The target was an ankyrin repeat protein from Triparma, with this sequence: MYSYITSISPYKHLKGNKRQGKTPLHYAARYGRLEMCEFLKEQFGKVKSNDGTTAVMMACFGGSVECAECLWYDGCLDETNDYGCSLLHFAGLSKDVSIVRWLDSRPNVDWCKRQKGGHSSIDKAAIQGWREGIEVMWKGEEIDLTKTWKGGEEGRKWLVEKGLIVDDKDKDDKR

The starting design was a 75-residue minibinder: MSAALRRVRRLTRQINSLLEEIMQLVADDEASDPDDPLFSGSSKEDVVSKLERVEDKRMEIREIVEAADDDDDDD

Modelled complex:
């Protein structure tokens, strides 16, 4: 009798958003709703939006480690959407250090891989003005964040000190 | 029994309606390009509120199903 009542599927006729193809699971992941992710993943866990974005990418954008774990599958780390953005690029936008630290502890994580617009995950953190994210992702690589940093002066000074930003004065005096 | 089934069907329709409202609420603001925000303004809070309402209704369905399963086991 339990199966009779639960055989009524609340999602039988639901489809992704027509314009972007996102499913309710994408939103549950984006906003860190673990119980909803667990509920929806059986039906929507492999469904990509129209631009190839996965729900695990949305969990990383939302900064939810528990949703990212829930939605994780083999090969998801290497998947990219139509912009060339991986789940690492979405984590770079999250401004949530917990997801970045969790990802950083996993094997084969490359924070420097560029999406089609030329931005790495570190560039995405710079666009968010997010020094703490950069501190976790950056491993000493030669990267120029001068055009992408949108943060405050304290963070900018740190980036200049580390050679990640070229100061306008120093640019002219480099010789 | 029949009342329990009608309640579950009603709650299911309400869940589906809420999920559809979420998809409509952010359709024009939804962008997967990380350089663009997914949401702008106050619609973000409305999406979270609707997700919470779905969760509450799922909990209510679970309670109804568990109660009906216990009754069937006694019969």
């Amino acid at each position: 009798m339990y199966s009779y009542i639960t055989s009524i599927s609340p999602y039988k006729h639901l489809k992704g958003n027509k314009r972007q193809g996102k499913t309710p699971l994408h939103y549950a992941a984006r906003y860190g709703r673990l119980e909803m992710c667990e509920f929806l993943k059986e039906q929507f866990g492999k469904v990509k939006s129209n631009d190839g974005t996965t729900a695990v990418m949305m969990a990383c954008f939302g900064g939810s480690v528990e949703c990212a774990e829930c939605l994780w599958y083999d090969g998801c780390l290497d998947e990219t959407n139509d912009y060339g953005c991986s789940l690492l690029h979405f984590a770079g936008l999250s401004k949530d250090v917990s997801i970045v630290r969790w990802l950083d502890s996993r094997p084969n994580v490359d924070w420097c891989k560029r999406q089609k617009g030329g931005h790495s995950s570190i560039d995405k953190a710079a666009i968010q003005g997010w020094r703490e994210g950069i501190e976790v992702m950056w491993k000493g690589e030669e990267i120029d964040l001068t055009k992408t940093w949108k943060g405050g002066e304290e963070g900018r000074k740190w980036l200049v000190e580390k050679g990640l930003i070229v100061d306008d004065k120093d640019k002219d005096d480099k010789r | 029994m029949s009342a329990a089934l009608r309640r579950v069907r009603r709650l299911t329709r309400q869940i589906n309606s809420l999920l559809e409202e979420i998809m409509q609420l952010v359709a024009d603001d939804e962008a997967s390009d990380p350089d663009d925000p997914l949401f702008s303004g106050s619609s973000k809070e409305d999406v979270v509120s609707k997700l919470e309402r779905v969760e509450d209704k799922r909990m209510e369905i679970r309670e109804i199903v568990e109660a009906a399963d216990d009754d069937d086991d006694d019969d």

The binder met the target with two helices and their connecting loop. The first helix ran past the target's Pro10, Tyr11, Leu14, Pro24 and Tyr27, the loop reached toward its Arg30, Phe61 and Lys124, and the second helix crossed its Tyr31, Arg33, Met36 and Phe39 to end near Tyr2. All structures and outcomes here were computed, and none was measured.

## Variant 1: Leu19 and Val65

The variant with arginine in place of Leu19 and isoleucine in place of Val65 was predicted to bind more weakly than the starting design, which remained the current lead. Leu19 had rested against the target's Tyr11, Leu14 and Pro24, and Val65 against its Tyr2 and Ile5. The variant could not be placed reliably. A charge in the nonpolar patch around Leu19 was the likelier problem, though neither substitution was tested alone.

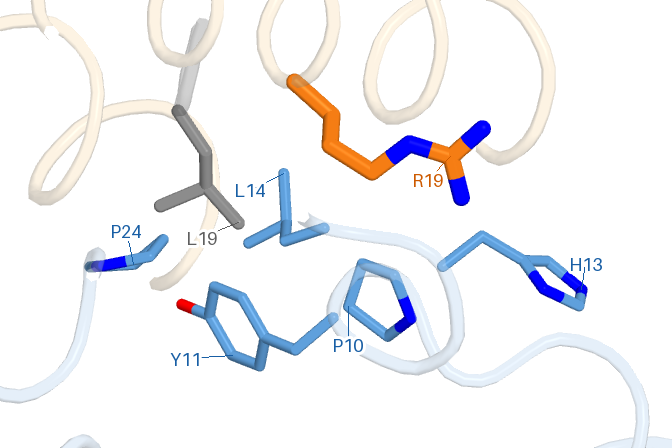
Arginine in place of Leu19 near the target's Tyr11, Leu14 and Pro24, with the old side chain gray, the new one orange and target residues blue. Here and below, any dashes link polar atoms that lie close in one sampled model; the text follows the consensus of the predictions, so the two can differ.

## Variant 2: Asn16 and Met23

With lysine in place of Asn16 and valine in place of Met23, the binder was modelled to grip the target better, and it became the current lead. Asn16 had hydrogen-bonded to the backbone of the target's Pro10, whereas lysine lay against its Tyr11. Valine kept methionine's contacts with the target's Asn17 and Pro24 but lost Gly16 and a backbone hydrogen bond. The binder's Thr12 and Ala27 also gained contacts, so the helix may have settled more snugly.

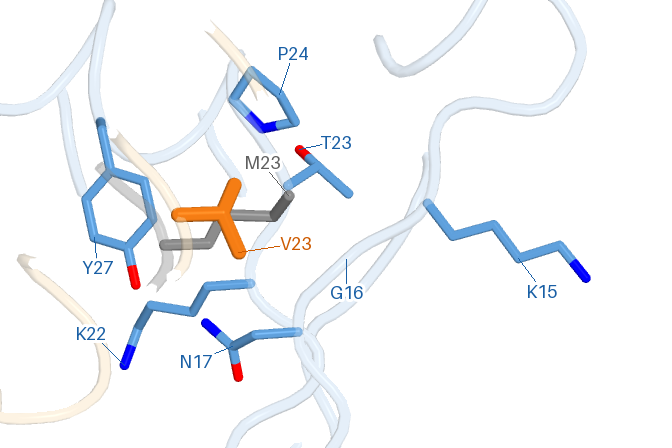
Valine in place of Met23 near the target's Gly16, Asn17 and Pro24.

## Variant 3: Asp33 and Asp35

The variant with methionine in place of Asp33 and serine in place of Asp35 performed worse than the current lead in the prediction. These loop aspartates had touched the target's Tyr83 and formed a salt bridge with its Lys124, respectively. Neither replacement held a lasting contact, and the binder's Asp69 let go of the target's Tyr2. The loop plausibly benefited from an acid near that lysine.

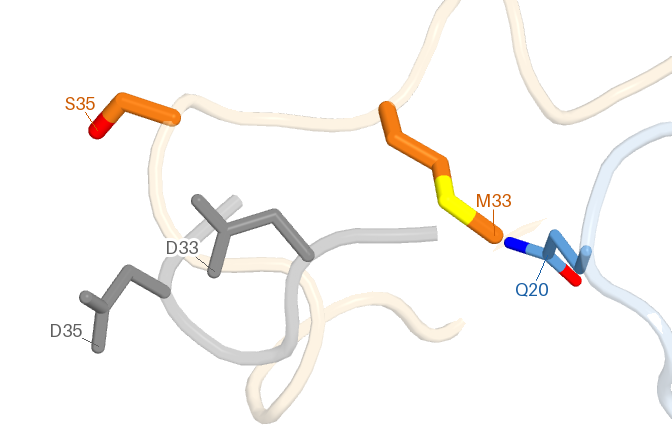
Methionine in place of Asp33 and serine in place of Asp35, with the target's Gln20 drawn and the old binder laid onto the new pose.

## Variant 4: Asp28 and Glu55

Where glutamine stood in place of Asp28 and methionine in place of Glu55, predicted affinity slipped. Asp28 had paired with the target's Arg19, which glutamine only grazed. Methionine preserved the contact with the target's Met36 but could not reproduce the salt bridge to its Arg33. Removing acids beside these arginines may have been the cost.

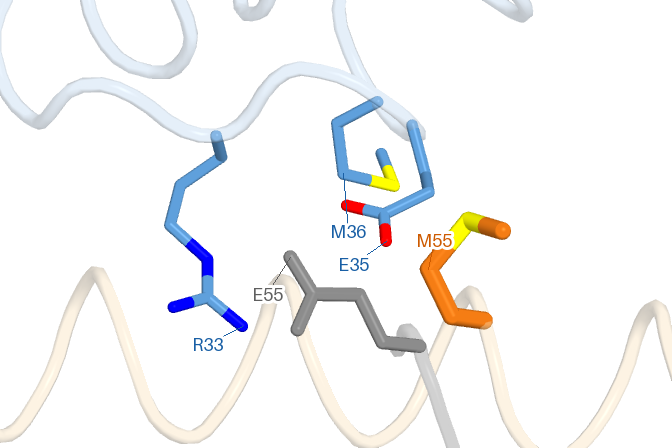
Methionine in place of Glu55 near the target's Arg33, Glu35 and Met36.

## Variant 5: Val54 and Glu55

With glutamate in place of Val54 and lysine in place of Glu55, the modelled complex weakened greatly. Both original residues had touched the target's Met36, and no dependable binding geometry emerged without them. Glutamate would have pressed a charge against that methionine, while lysine would have faced the target's like-charged Arg33. Either could have been responsible.

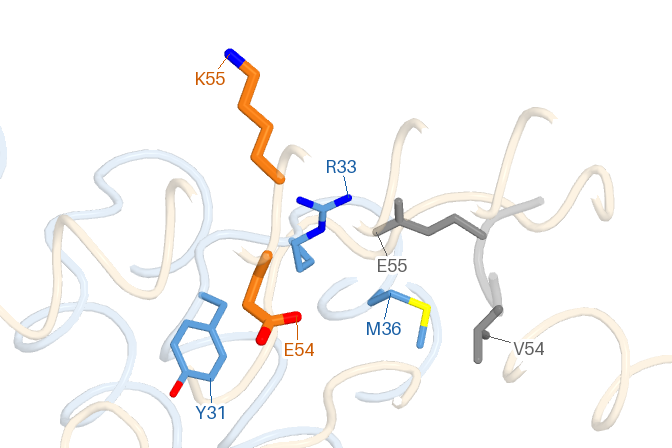
Glutamate in place of Val54 and lysine in place of Glu55 near the target's Arg33 and Met36, with the variant laid onto the earlier design's pose.

## Variant 6: Phe39, Lys44 and Asp69

The variant with methionine in place of Phe39, valine in place of Lys44 and methionine in place of Asp69 was expected to bind more weakly than the current lead. Valine retained lysine's contact with the target's Tyr31, but the binder's Met39 only brushed the ring that phenylalanine had leaned on. Met69 gave up aspartate's hydrogen bonds to the target's Tyr2. These losses apparently outweighed a new contact between the binder's Leu38 and the target's Phe61.

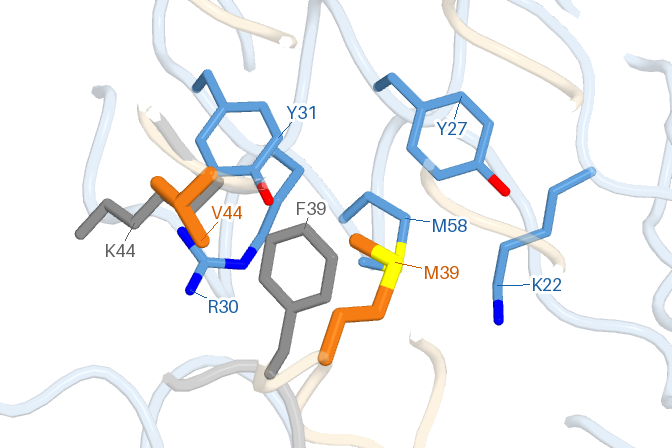
Methionine in place of Phe39 and valine in place of Lys44 near the target's Tyr27, Arg30 and Tyr31.

## Variant 7: Glu55 and Asp72

With phenylalanine in place of Glu55 and asparagine in place of Asp72, the predicted grip was far worse, and the binder's position was uncertain. Asp72 had hydrogen-bonded to the target's Tyr2, which asparagine could in principle also do. Suspicion therefore fell more on the bulky ring, which replaced an acid beside the target's Arg33.

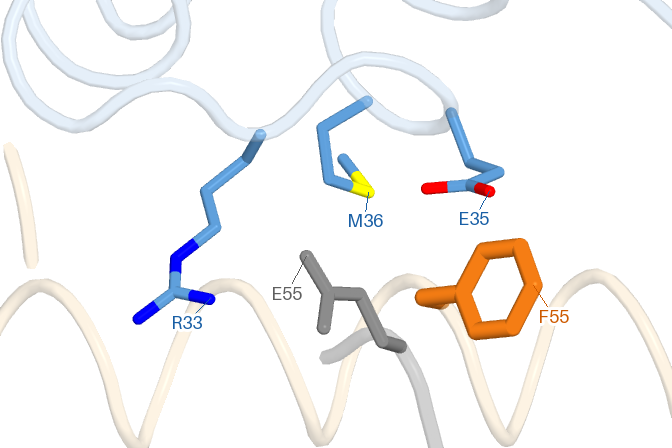
Phenylalanine in place of Glu55 near the target's Arg33, Glu35 and Met36.

## Variant 8: Val23, Asp33 and Arg62

The variant with leucine in place of Val23, serine in place of Asp33 and glutamine in place of Arg62 was computed to perform far worse than the current lead. It had no trustworthy placement. Val23 had fitted against the target's Asn17 and Pro24, and Asp33 against its Tyr83, while Arg62 had no persistent partner. Leucine may have fitted awkwardly, but the longer methionine had been accommodated there, so size alone was no explanation.

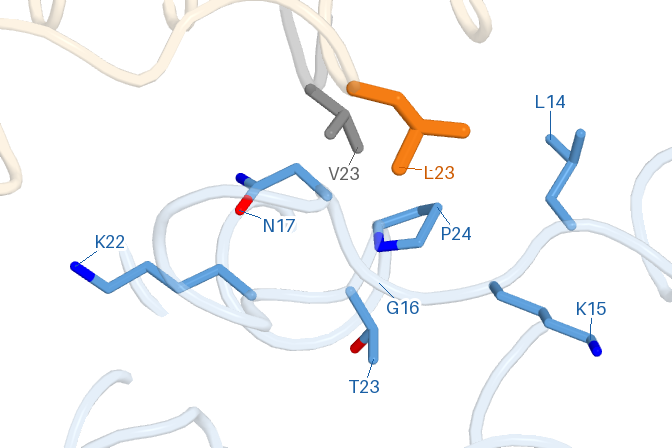
Leucine in place of Val23 near the target's Asn17, Thr23 and Pro24.

## Variant 9: Leu5 and Lys44

Where glutamate stood in place of Leu5 and leucine in place of Lys44, expected affinity fell steeply and the docking became unreliable. In the current lead, Leu5 had no stable target contact and Lys44 lay against the target's Tyr31. Leucine could also have covered an aromatic ring, so the contacts did not explain this result.

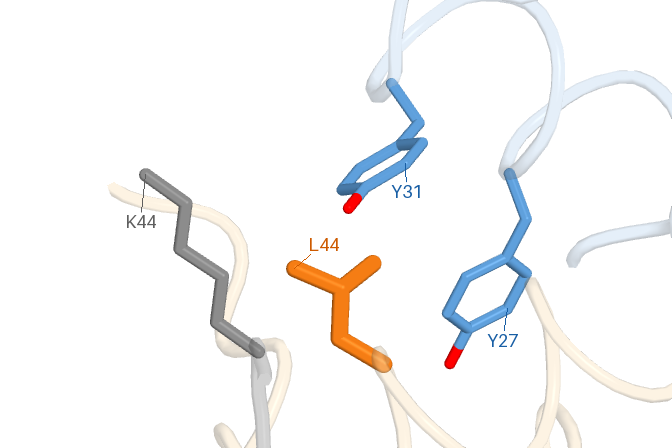
Leucine in place of Lys44 near the target's Tyr27 and Tyr31.

## Variant 10: Phe39 and Val48

With methionine in place of Phe39 and tyrosine in place of Val48, the predicted complex weakened. Both original side chains had bordered the target's Tyr31, and the variant's arrangement was too uncertain to assign new contacts. The much larger tyrosine may have crowded that ring, although methionine at 39 had already appeared in another weaker variant.

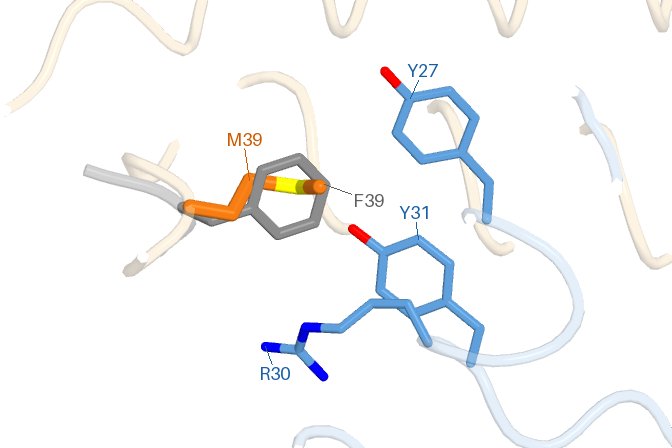
Methionine in place of Phe39 near the target's Tyr27, Arg30 and Tyr31.

## Variant 11: Ala27 and Leu51

The variant with valine in place of Ala27 and glutamine in place of Leu51 was predicted to bind far more weakly than the current lead. Ala27 had sat against the target's Asn17, and Leu51 against its Arg33 and Met36. No credible complex emerged. Valine may have needed more room than was available, while glutamine brought a polar amide to a largely nonpolar contact.

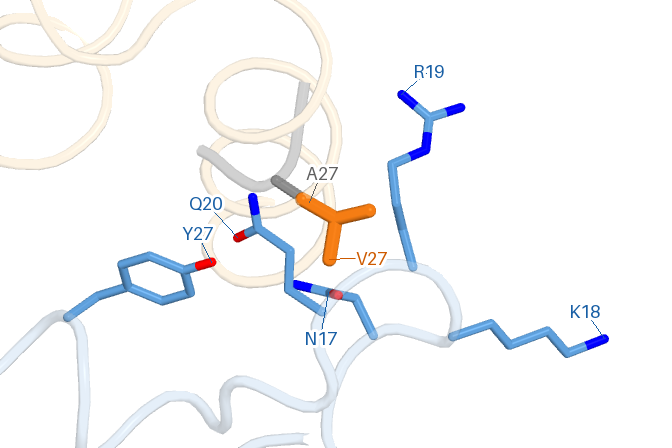
Valine in place of Ala27 near the target's Asn17 and Tyr27, with the variant laid onto the earlier design's pose.

## Variant 12: Val26 and Ala27

With glycine in place of both Val26 and Ala27, the binder gripped the target better in the prediction and became the current lead. Valine's contact with the target's Tyr27 and alanine's with its Asn17 gave way to hydrogen bonds between the glycine backbones and that tyrosine. Glycine usually destabilizes a helix, but near this helix's end it probably let the main chain approach the target.

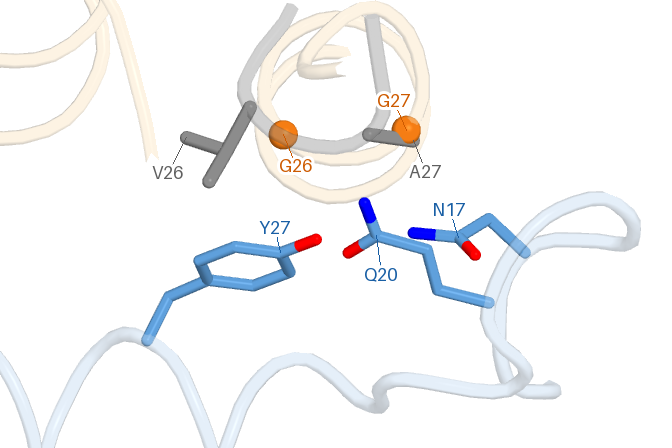
Glycine in place of Val26 and Ala27 near the target's Asn17, Gln20 and Tyr27.

## Variant 13: Leu5 and Arg58

The variant with proline in place of Leu5 and glutamate in place of Arg58 was modelled to perform worse than the current lead. Leu5 had by then reached the target's Met1, whereas proline touched its Tyr2 and Ile5. Glutamate kept arginine's contact with the target's Phe39, but the binder's Leu51 lost the target's Met36. Proline may have distorted the helix, or the new acid may have been unwelcome near the target's Glu35.

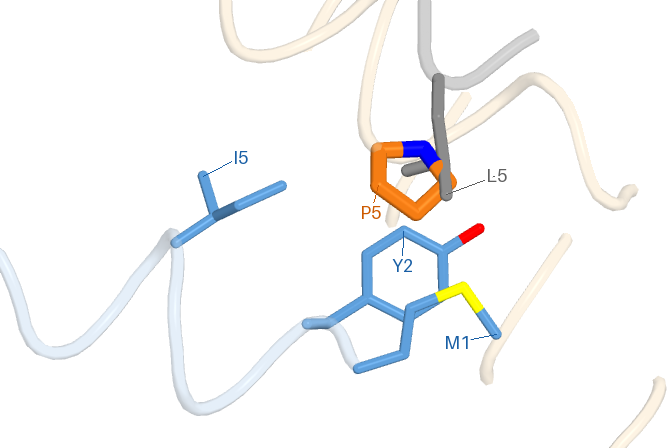
Proline in place of Leu5 near the target's Met1, Tyr2 and Ile5.

## Variant 14: Leu19 and Glu20

Where tryptophan stood in place of Leu19 and tyrosine in place of Glu20, computed affinity dropped sharply. Tryptophan kept the target's Leu14 and Pro24 but exchanged its Tyr11 for Tyr27, and tyrosine lost glutamate's contact with Leu14. The binder's Thr12 and Lys16 also left the target's Tyr11, suggesting that the added bulk had shifted the helix.

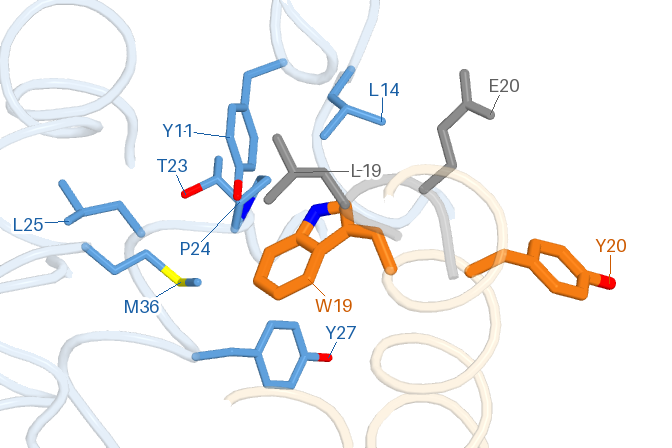
Tryptophan in place of Leu19 and tyrosine in place of Glu20 near the target's Tyr11, Leu14, Pro24 and Tyr27.

## Variant 15: Thr12 and Phe39

With glutamine in place of Thr12 and aspartate in place of Phe39, the modelled complex strengthened, making this variant the current lead. Glutamine retained threonine's contacts with the target's Pro10 and Tyr11. Phenylalanine had lain against the target's Arg30 and Tyr31, whereas aspartate formed a salt bridge with that arginine. The binder's Arg58 also paired with the target's Glu35. Charge pairing plausibly supplied something that methionine at 39 had not.

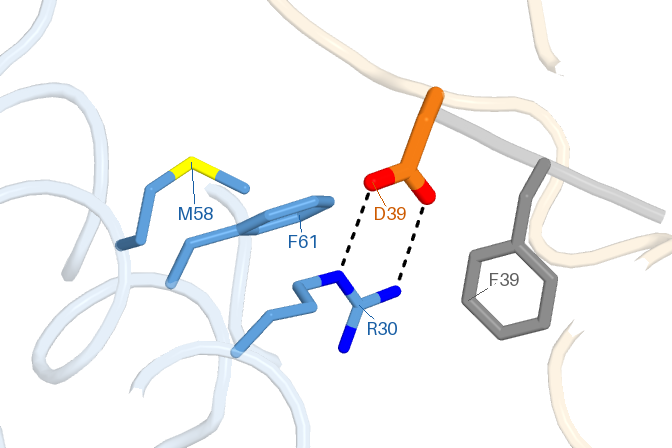
Aspartate in place of Phe39 near the target's Arg30, with the old binder laid onto the new pose.

## Variant 16: Asp28, Ser40 and Glu52

The variant with lysine in place of Asp28, asparagine in place of Ser40 and aspartate in place of Glu52 was predicted to bind more strongly and became the current lead. Asp28 and Ser40 had no steady partners at this stage, and their replacements merely skimmed the target's Arg19 and Arg30, respectively. The shorter Asp52 kept the salt bridge to the target's Arg33, while the binder's Glu55 lost its own. The gain may have come indirectly through the loop, where Asp36 reached the target's Leu93 and Asp39 added a backbone hydrogen bond with its Arg30.

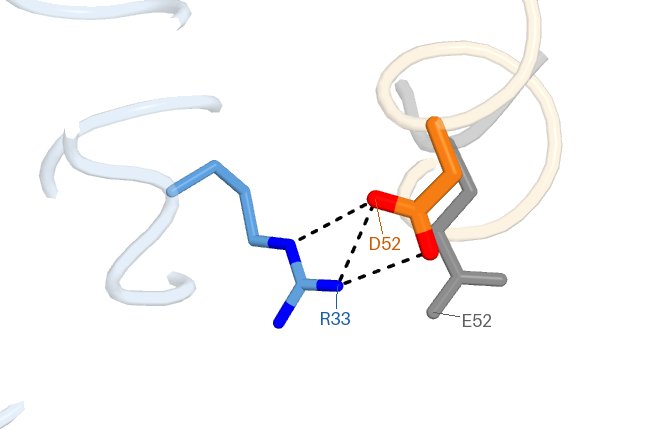
Aspartate in place of Glu52 beside the target's Arg33.

## What the predictions favored

Variant 16 was the best design overall, with a confidently modelled interface and far better predicted binding than the start. It carried the substitutions of variants 2, 12, 15 and 16: MSAALRRVRRLQRQIKSLLEEIVQLGGKDEASDPDDPLDNGSSKEDVVSKLDRVEDKRMEIREIVEAADDDDDDD

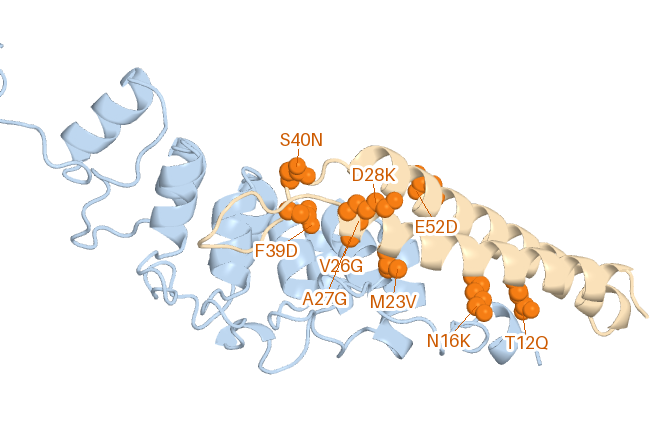
The whole final complex, with the target pale blue, the binder pale orange and side chains that differ from the start as orange spheres.

The predictions favored moderately sized nonpolar side chains at the centre of the interface. On the first helix, Leu19 covered the target's Tyr11, Leu14 and Pro24, with Val23 beside it and glycines at 26 and 27 offering backbone to the target's Tyr27. On the second, Val47, Val48 and the stem of Lys44 met the target's Tyr31, while Leu51 and Val54 covered its Met36. In the loop, Leu38 lay against the target's Phe61, Phe90 and Leu93.

Around these contacts, the predictions favored acids facing the target's basic residues: binder Glu30 with target Arg19, Asp36 with Lys124, Asp39 with Arg30 and Asp52 with Arg33. Every variant that replaced Glu55 fared worse, although its salt bridge was absent from the best design.

The predictions argued against charge or a large ring at binder position 19, polar residues at 51 and 54, added bulk at 27 and 48, and methionine at 39. Because substitutions always came in groups, each of these preferences remained an inference.